Reading substitutions in a nanobody against a CSD domain-containing protein

The starting design is a nanobody of 113 residues, and it has no reliably predicted way of sitting on its target, a CSD domain-containing protein. Nothing here is measured in a laboratory: every structure and every outcome is computed.

Target sequence: MATGTMKKRVEGKDFRFITPDEGGNDLFSFKDAYPGETPEDKKKYMDDLNEGDKVSFDVEQSEKGPRAVDIKRAE

Starting nanobody: EVQLVESGGGVVQPGGSLRLSCVASRIDVRYKAMAWYRQTPGNQRDWLATIVLAAYIDYADSVKGRFTVSRDNAKNTVYLQMNSLRPEDTALYYCRDEQDDYWGQGTLVTVSS

Predicted complex (target, then binder):
Amino acid sequence: MATGTMKKRVEGKDFRFITPDEGGNDLFSFKDAYPGETPEDKKKYMDDLNEGDKVSFDVEQSEKGPRAVDIKRAE
Amino acid sequence: EVQLVESGGGVVQPGGSLRLSCVASRIDVRYKAMAWYRQTPGNQRDWLATIVLAAYIDYADSVKGRFTVSRDNAKNTVYLQMNSLRPEDTALYYCRDEQDDYWGQGTLVTVSS
């Protein structure tokens, strides 16, 4: 499990970036990696996070690059 | 200092094609949400396409099927292939790093008979 802070929103998009506390490149996160019962709920959770808000997440590695998954607001 | 430099604009007849390039410095396009926008005088910049990672690509409805965004990570360059061009595609075309909010200076595309 890793921690980081939310980066500035990209208006009208289904993704956000997270700056990892441990350093390195910003991590991509798609709306489906956020909490919610429906896709709309997940997008709302993602969109409600402000730049600088603390989050916890896991990093999923793939051939297409790393991304943050299982994202939750942290203290 | 981050720079985004667009090129490849010019004058083309309707139905023609152009390929725009956006060369980035001091950022790595591989790890950014890179996008193309266009602007006509007196109007806001209109979003056209976004590319993130190898797999996330999205287009505005007005250009879907005619424009293709791609990138070459080795050259740190993003491309916009524009096919079936129409007079209404005449505009100043901008490259943007949406994540960090950097803009290029733009390259002019004119589609006219």

Each variant is built on the running best, at first the starting design, and compared with it. Residues are numbered sequentially along each chain, without an antibody numbering scheme.

How does the Q99→N variant, altered in the binder's CDR3 loop, fare against the target compared with the running best?

Prediction: It fares about equally. Asparagine keeps glutamine's amide on a shorter side chain, but neither design settles convincingly on the target, so there are no contacts to compare. The starting design stays.

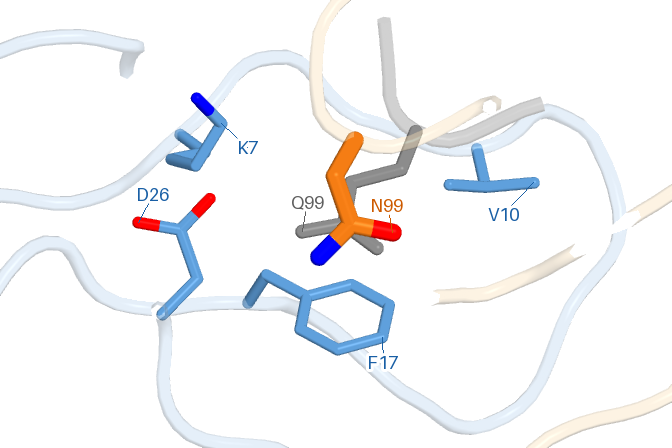
Q99→N with target K7, V10, F17 and D26, with the old side chain in gray, the new one in orange and target residues in blue. Only one of the repeated predictions is pictured each time, with dashes for its possible hydrogen bonds; some don't hold up in repeat predictions, and the text doesn't count them.

Does E98→V, also in CDR3, confer improved recognition of the target?

Prediction: No; recognition is about the same. Trading a negative charge for a small, branched hydrophobic group leaves the binder's placement uncertain, and the substitution is dropped.

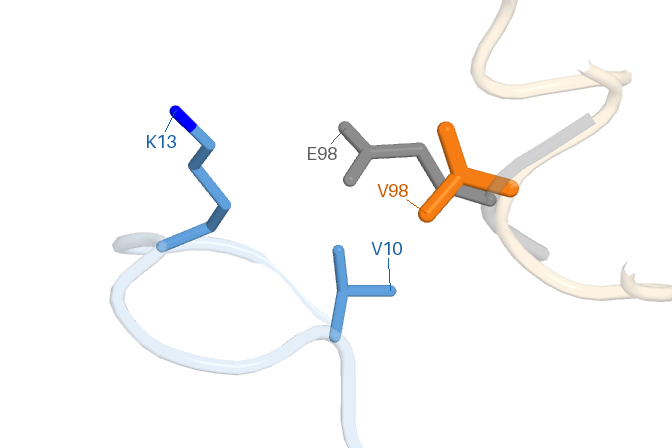
E98→V with target V10 and K13.

Do L53→Y in CDR2 and Q99→N together leave binding intact?

Prediction: Yes, and they improve modelled binding, now with a well-defined pose. Binder Y53 rests against target F28 and hydrogen-bonds to the backbone of target P66, while binder N99 meets target F17 and hydrogen-bonds to target D26. Since Q99→N alone makes little difference, the tyrosine probably drives the gain, though it may need N99 alongside. Both carry forward.

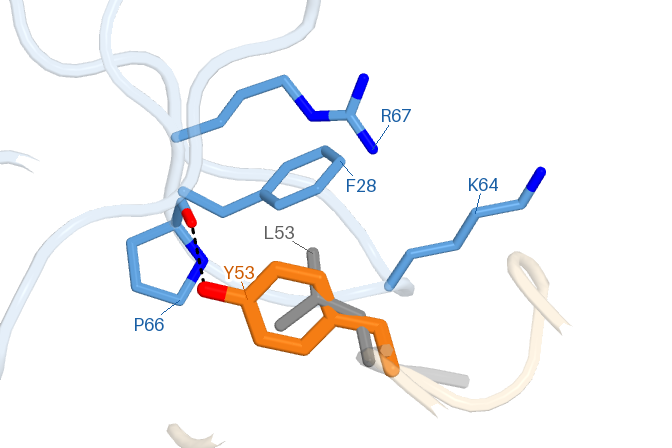
L53→Y with target F28, K64, P66 and R67.

Suppose we need a binder at least as good as the running best. Does Y53→S clear that bar?

Prediction: No, it falls short. Serine keeps a hydroxyl but loses the ring, and the pose becomes uncertain. It is probably too short to cover target F28 and reach the P66 backbone as tyrosine does. Y53 stays.

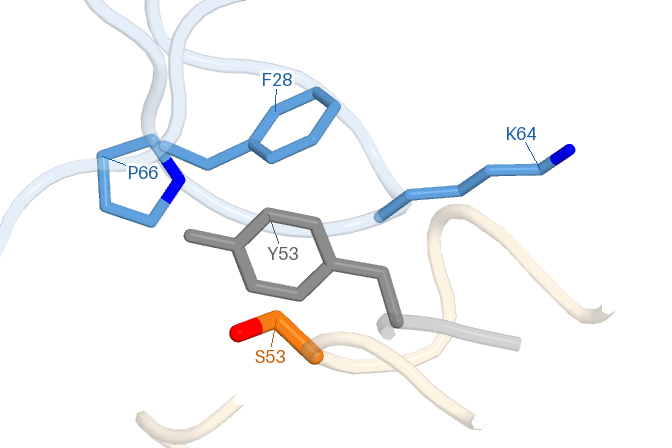
Y53→S with target F28, K64 and P66.

How does N99→W compare with the running best?

Prediction: It fares far worse, and the binder can no longer be placed reliably. Asparagine fits against target F17 while hydrogen-bonding to target D26; a bulky indole probably cannot do both in that space. N99 stays.

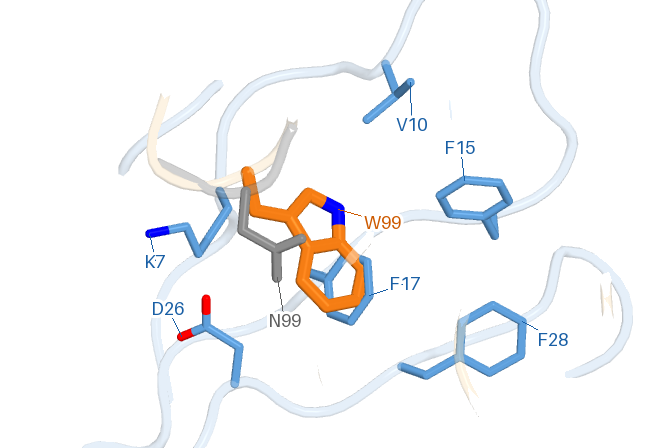
N99→W, laid onto the earlier design's pose, with target K7, V10, F15, F17, D26 and F28.

Does Y31→A, in CDR1, improve recognition of the target?

Prediction: No, recognition worsens. Binder Y31 lies against target N25 and P66, and with alanine no dependable pose emerges. A methyl group presumably offers too little to replace those contacts. Y31 is retained.

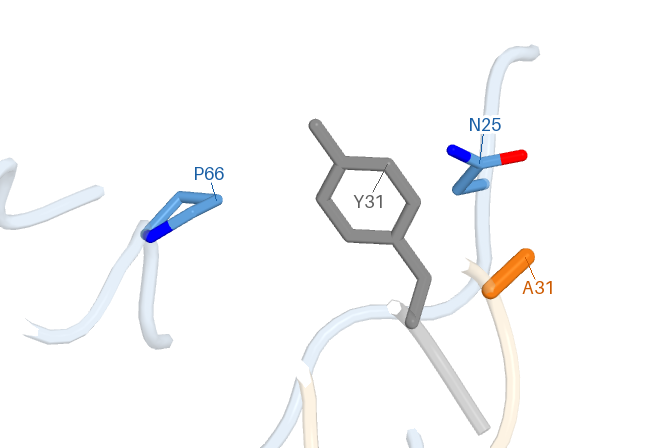
Y31→A with target N25 and P66.

Does K32→Y, next along CDR1, leave binding intact?

Prediction: No, it impairs modelled binding. Binder K32 only grazes target F17 and D26, yet tyrosine leaves the pose unresolved. Such light contacts explain little, though a rigid ring may fit poorly where a flexible, positive side chain is tolerated. The substitution is dropped.

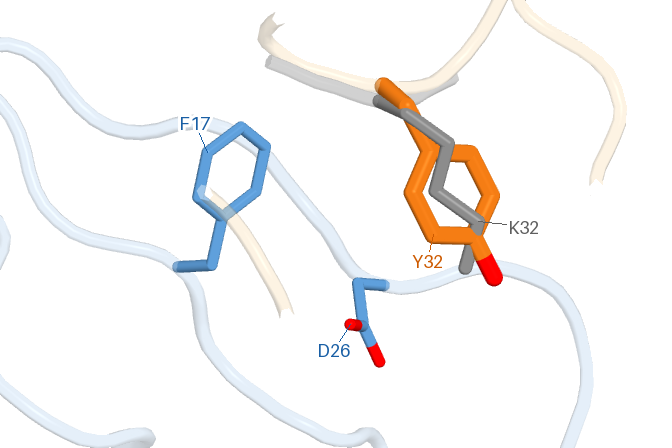
K32→Y with target F17 and D26.

Is a variant combining Y31→S and A33→G in CDR1, A55→I in CDR2 and D101→L in CDR3 at least as good as the running best?

Prediction: Yes, and it surpasses it by a wide margin. Where binder A55 only brushes target K64, I55 lies against target F28, K64 and R67 and forms a backbone-to-backbone hydrogen bond with K64. Binder L101 replaces a salt bridge to target K8 with packing against that lysine. Binder S31 keeps target N25 but loses P66, and binder G33 gives up target F15 and most of its contact with F17.

Nearby, binder T50 gains target F15, binder V52 moves from F15 to F17, and the hydrogen bond of binder Y53 switches from the backbone of target P66 to that of D26. More hydrophobic contact and a slimmer CDR1 may let the binder seat better, but no single substitution can take the credit. All four carry forward.

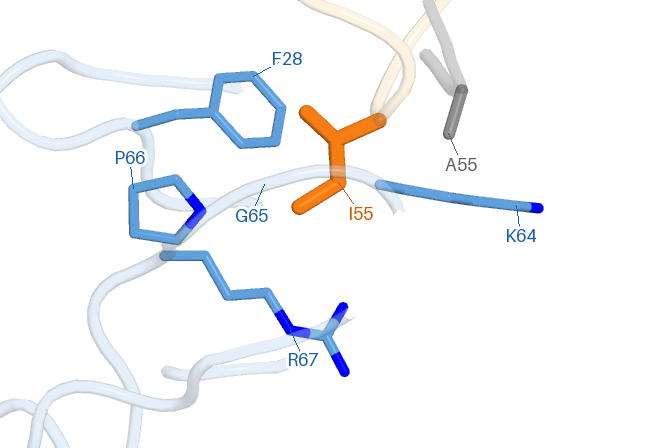
A55→I, with the old binder laid onto the new pose, and target F28, K64, G65, P66 and R67.

How does the Y56→I variant, altered in CDR2, fare against the target?

Prediction: It fares far worse. Binder Y56 spans target F15, F28 and F30, whereas isoleucine reaches only F28. Binder A54 also loses its hold on target K64, and binder I55 loses F28, although binder Y53 gains contacts with target G65 and the F28 backbone. This aromatic patch seems to need a broad ring, beyond mere hydrophobicity. Y56 stays.

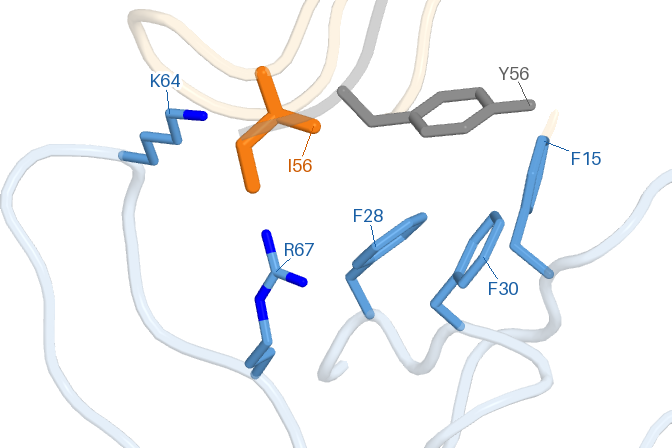
Y56→I with target F15, F28, F30, K64 and R67.

Does N99→F confer better recognition of the target?

Prediction: No, recognition worsens sharply, and no trustworthy pose remains. Phenylalanine might seem a natural partner for target F17, but its side chain cannot replace asparagine's hydrogen bond to target D26. As with tryptophan, the likely lesson is that this spot suits a compact polar group. N99 stays.

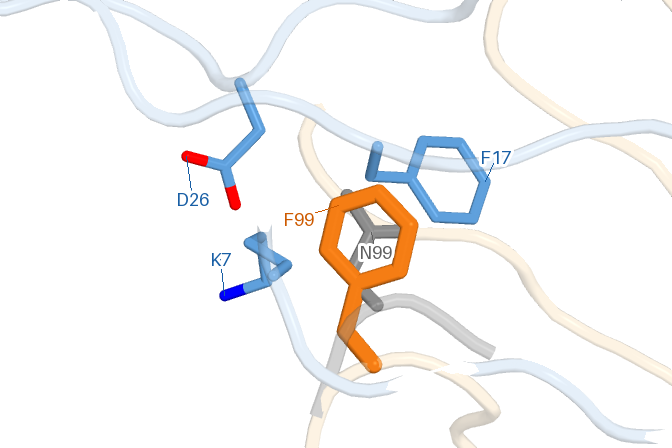
N99→F with target K7, F17 and D26.

Does A54→G, in CDR2, leave binding intact?

Prediction: Yes, and computed binding improves. Glycine gives up alanine's packing against target K64 but keeps the backbone hydrogen bond to it. Next door, binder Y53 trades its packing against target F28 and its bond to the D26 backbone for contact with G65 and hydrogen bonds to the F28 and P66 backbones. Glycine's small size or flexibility may permit that rearrangement. G54 carries forward.

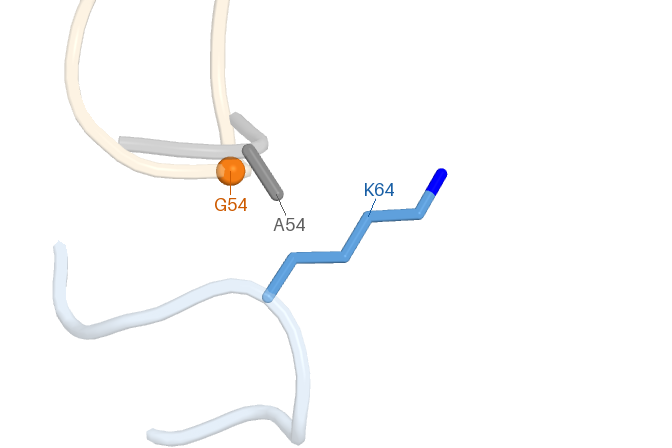
A54→G with target K64.

With the running best as our bar, does E98→L clear it?

Prediction: Yes, and surpasses it. Binder E98 contacts target V10; leucine keeps that contact and adds target F15, while a salt bridge appears between binder R96 and target E11. A nonpolar side chain plausibly suits V10 and F15 better than a carboxylate. The earlier valine may make no difference because it is shorter, or because that design lacks a settled pose. L98 carries forward.

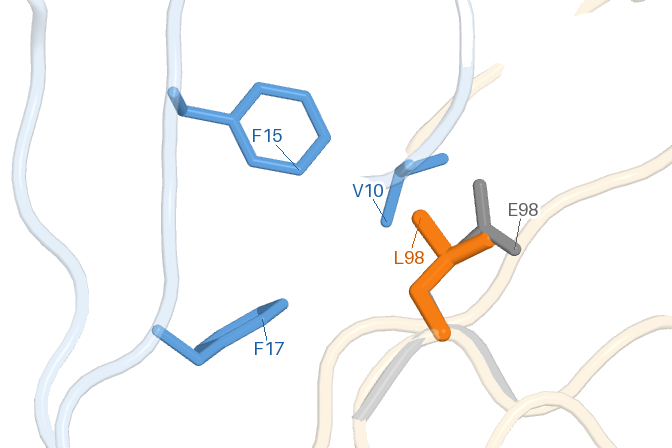
E98→L with target V10, F15 and F17.

How does D58→E, in CDR2, fare beside the running best?

Prediction: It fares about equally. Binder D58 has no lasting contact with the target, and the longer glutamate only skims target K13. The salt bridge from binder R96 to target E11 disappears, suggesting that it is not essential. D58 stays.

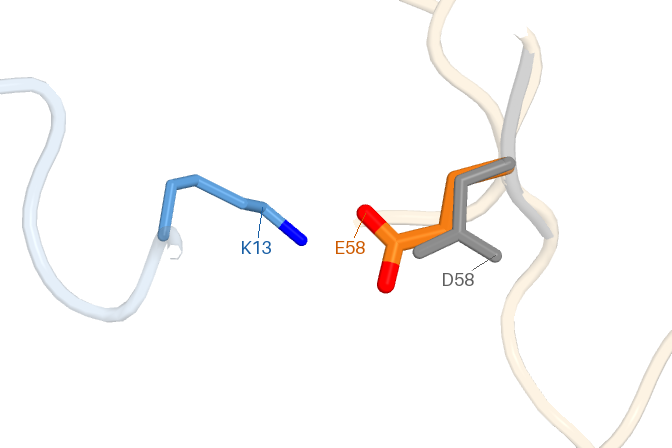
D58→E with target K13.

Does G54→W improve recognition of the target?

Prediction: No, recognition worsens. Tryptophan keeps the backbone hydrogen bond to target K64, and both it and binder I55 gain packing against that lysine. However, binder Y53 loses its bonds to the target F28 and P66 backbones, returning to the D26 backbone and to packing against F28, and binder R96 loses its salt bridge. Alanine gives a similar Y53 arrangement, so a side chain at 54 may hinder its neighbour. G54 stays.

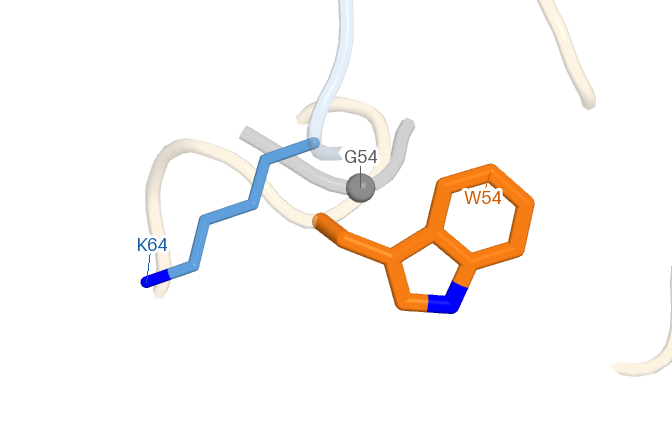
G54→W with target K64.

Does K32→R leave binding intact?

Prediction: Yes, and it is expected to improve it. Neither lysine nor arginine makes a steady target contact at this stage, so the contacts do not explain the gain. Arginine does preserve the positive charge that the earlier tyrosine removes. R32 carries forward.

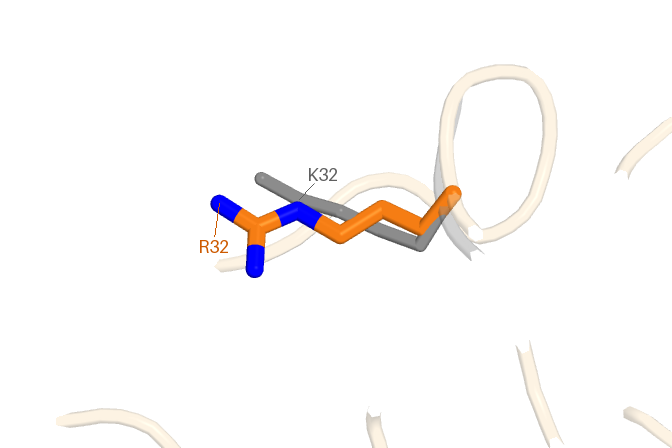
K32→R, with no target residue close enough to be drawn.

Does a variant combining G54→Q, I55→E, L98→Y and N99→L at least match the running best?

Prediction: No, it falls far short, with no credible placement on the target. The substitutions alter the binder residues that meet target K64 (G54), F28 and R67 (I55), V10 and F15 (L98), and K7, F17 and D26 (N99). Earlier variants make the losses of G54 and N99 plausible causes, but the blame cannot be divided. None is kept.

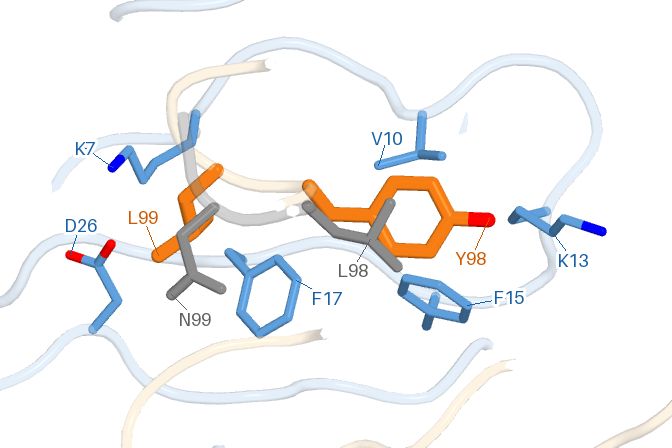
N99→L and L98→Y, laid onto the earlier design's pose, with target K7, V10, K13, F15, F17 and D26.

The best design overall is the K32→R variant, which carries Y31→S, K32→R, A33→G, L53→Y, A54→G, A55→I, E98→L, Q99→N and D101→L. It is predicted to be far better than the start, with a confidently modelled interface.

Final nanobody: EVQLVESGGGVVQPGGSLRLSCVASRIDVRSRGMAWYRQTPGNQRDWLATIVYGIYIDYADSVKGRFTVSRDNAKNTVYLQMNSLRPEDTALYYCRDLNDLYWGQGTLVTVSS

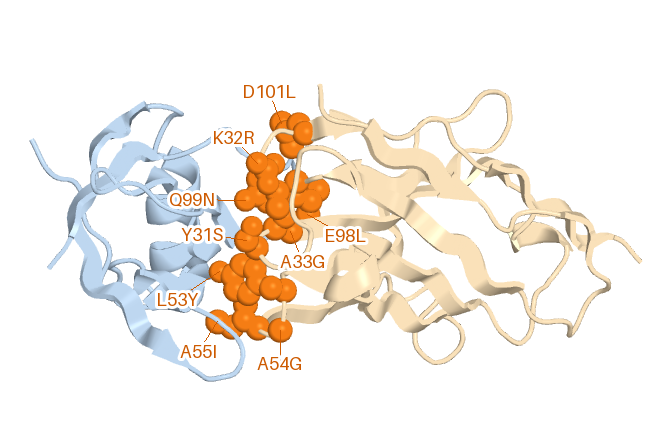
The whole final complex, with the target in pale blue, the binder in pale orange and side chains that differ from the start as orange spheres.

What, then, does this target want from a binder? The predictions favor hydrophobic cover for the phenylalanines on its strands, F15, F17, F28 and F30. An aromatic ring at binder position 56 appears central, supported by T50, V52, I55 and a leucine at 98 that also reaches target V10. They favor tyrosine at binder 53, bonding to the target backbone, with glycine beside it at 54, and a compact amide at 99 to hydrogen-bond with target D26.

Along the target's loops, binder D100 forms a salt bridge with K7, while binder L101, S31 and framework W47 meet target K8, N25 and K13 respectively, though none of these residues is tested alone. Arginine is preferred at binder 32 for reasons that remain unclear. The predictions argue against large aromatics at binder 32, 54 and 99, against giving up the rings at 53 and 56, and against trimming Y31 to alanine on its own.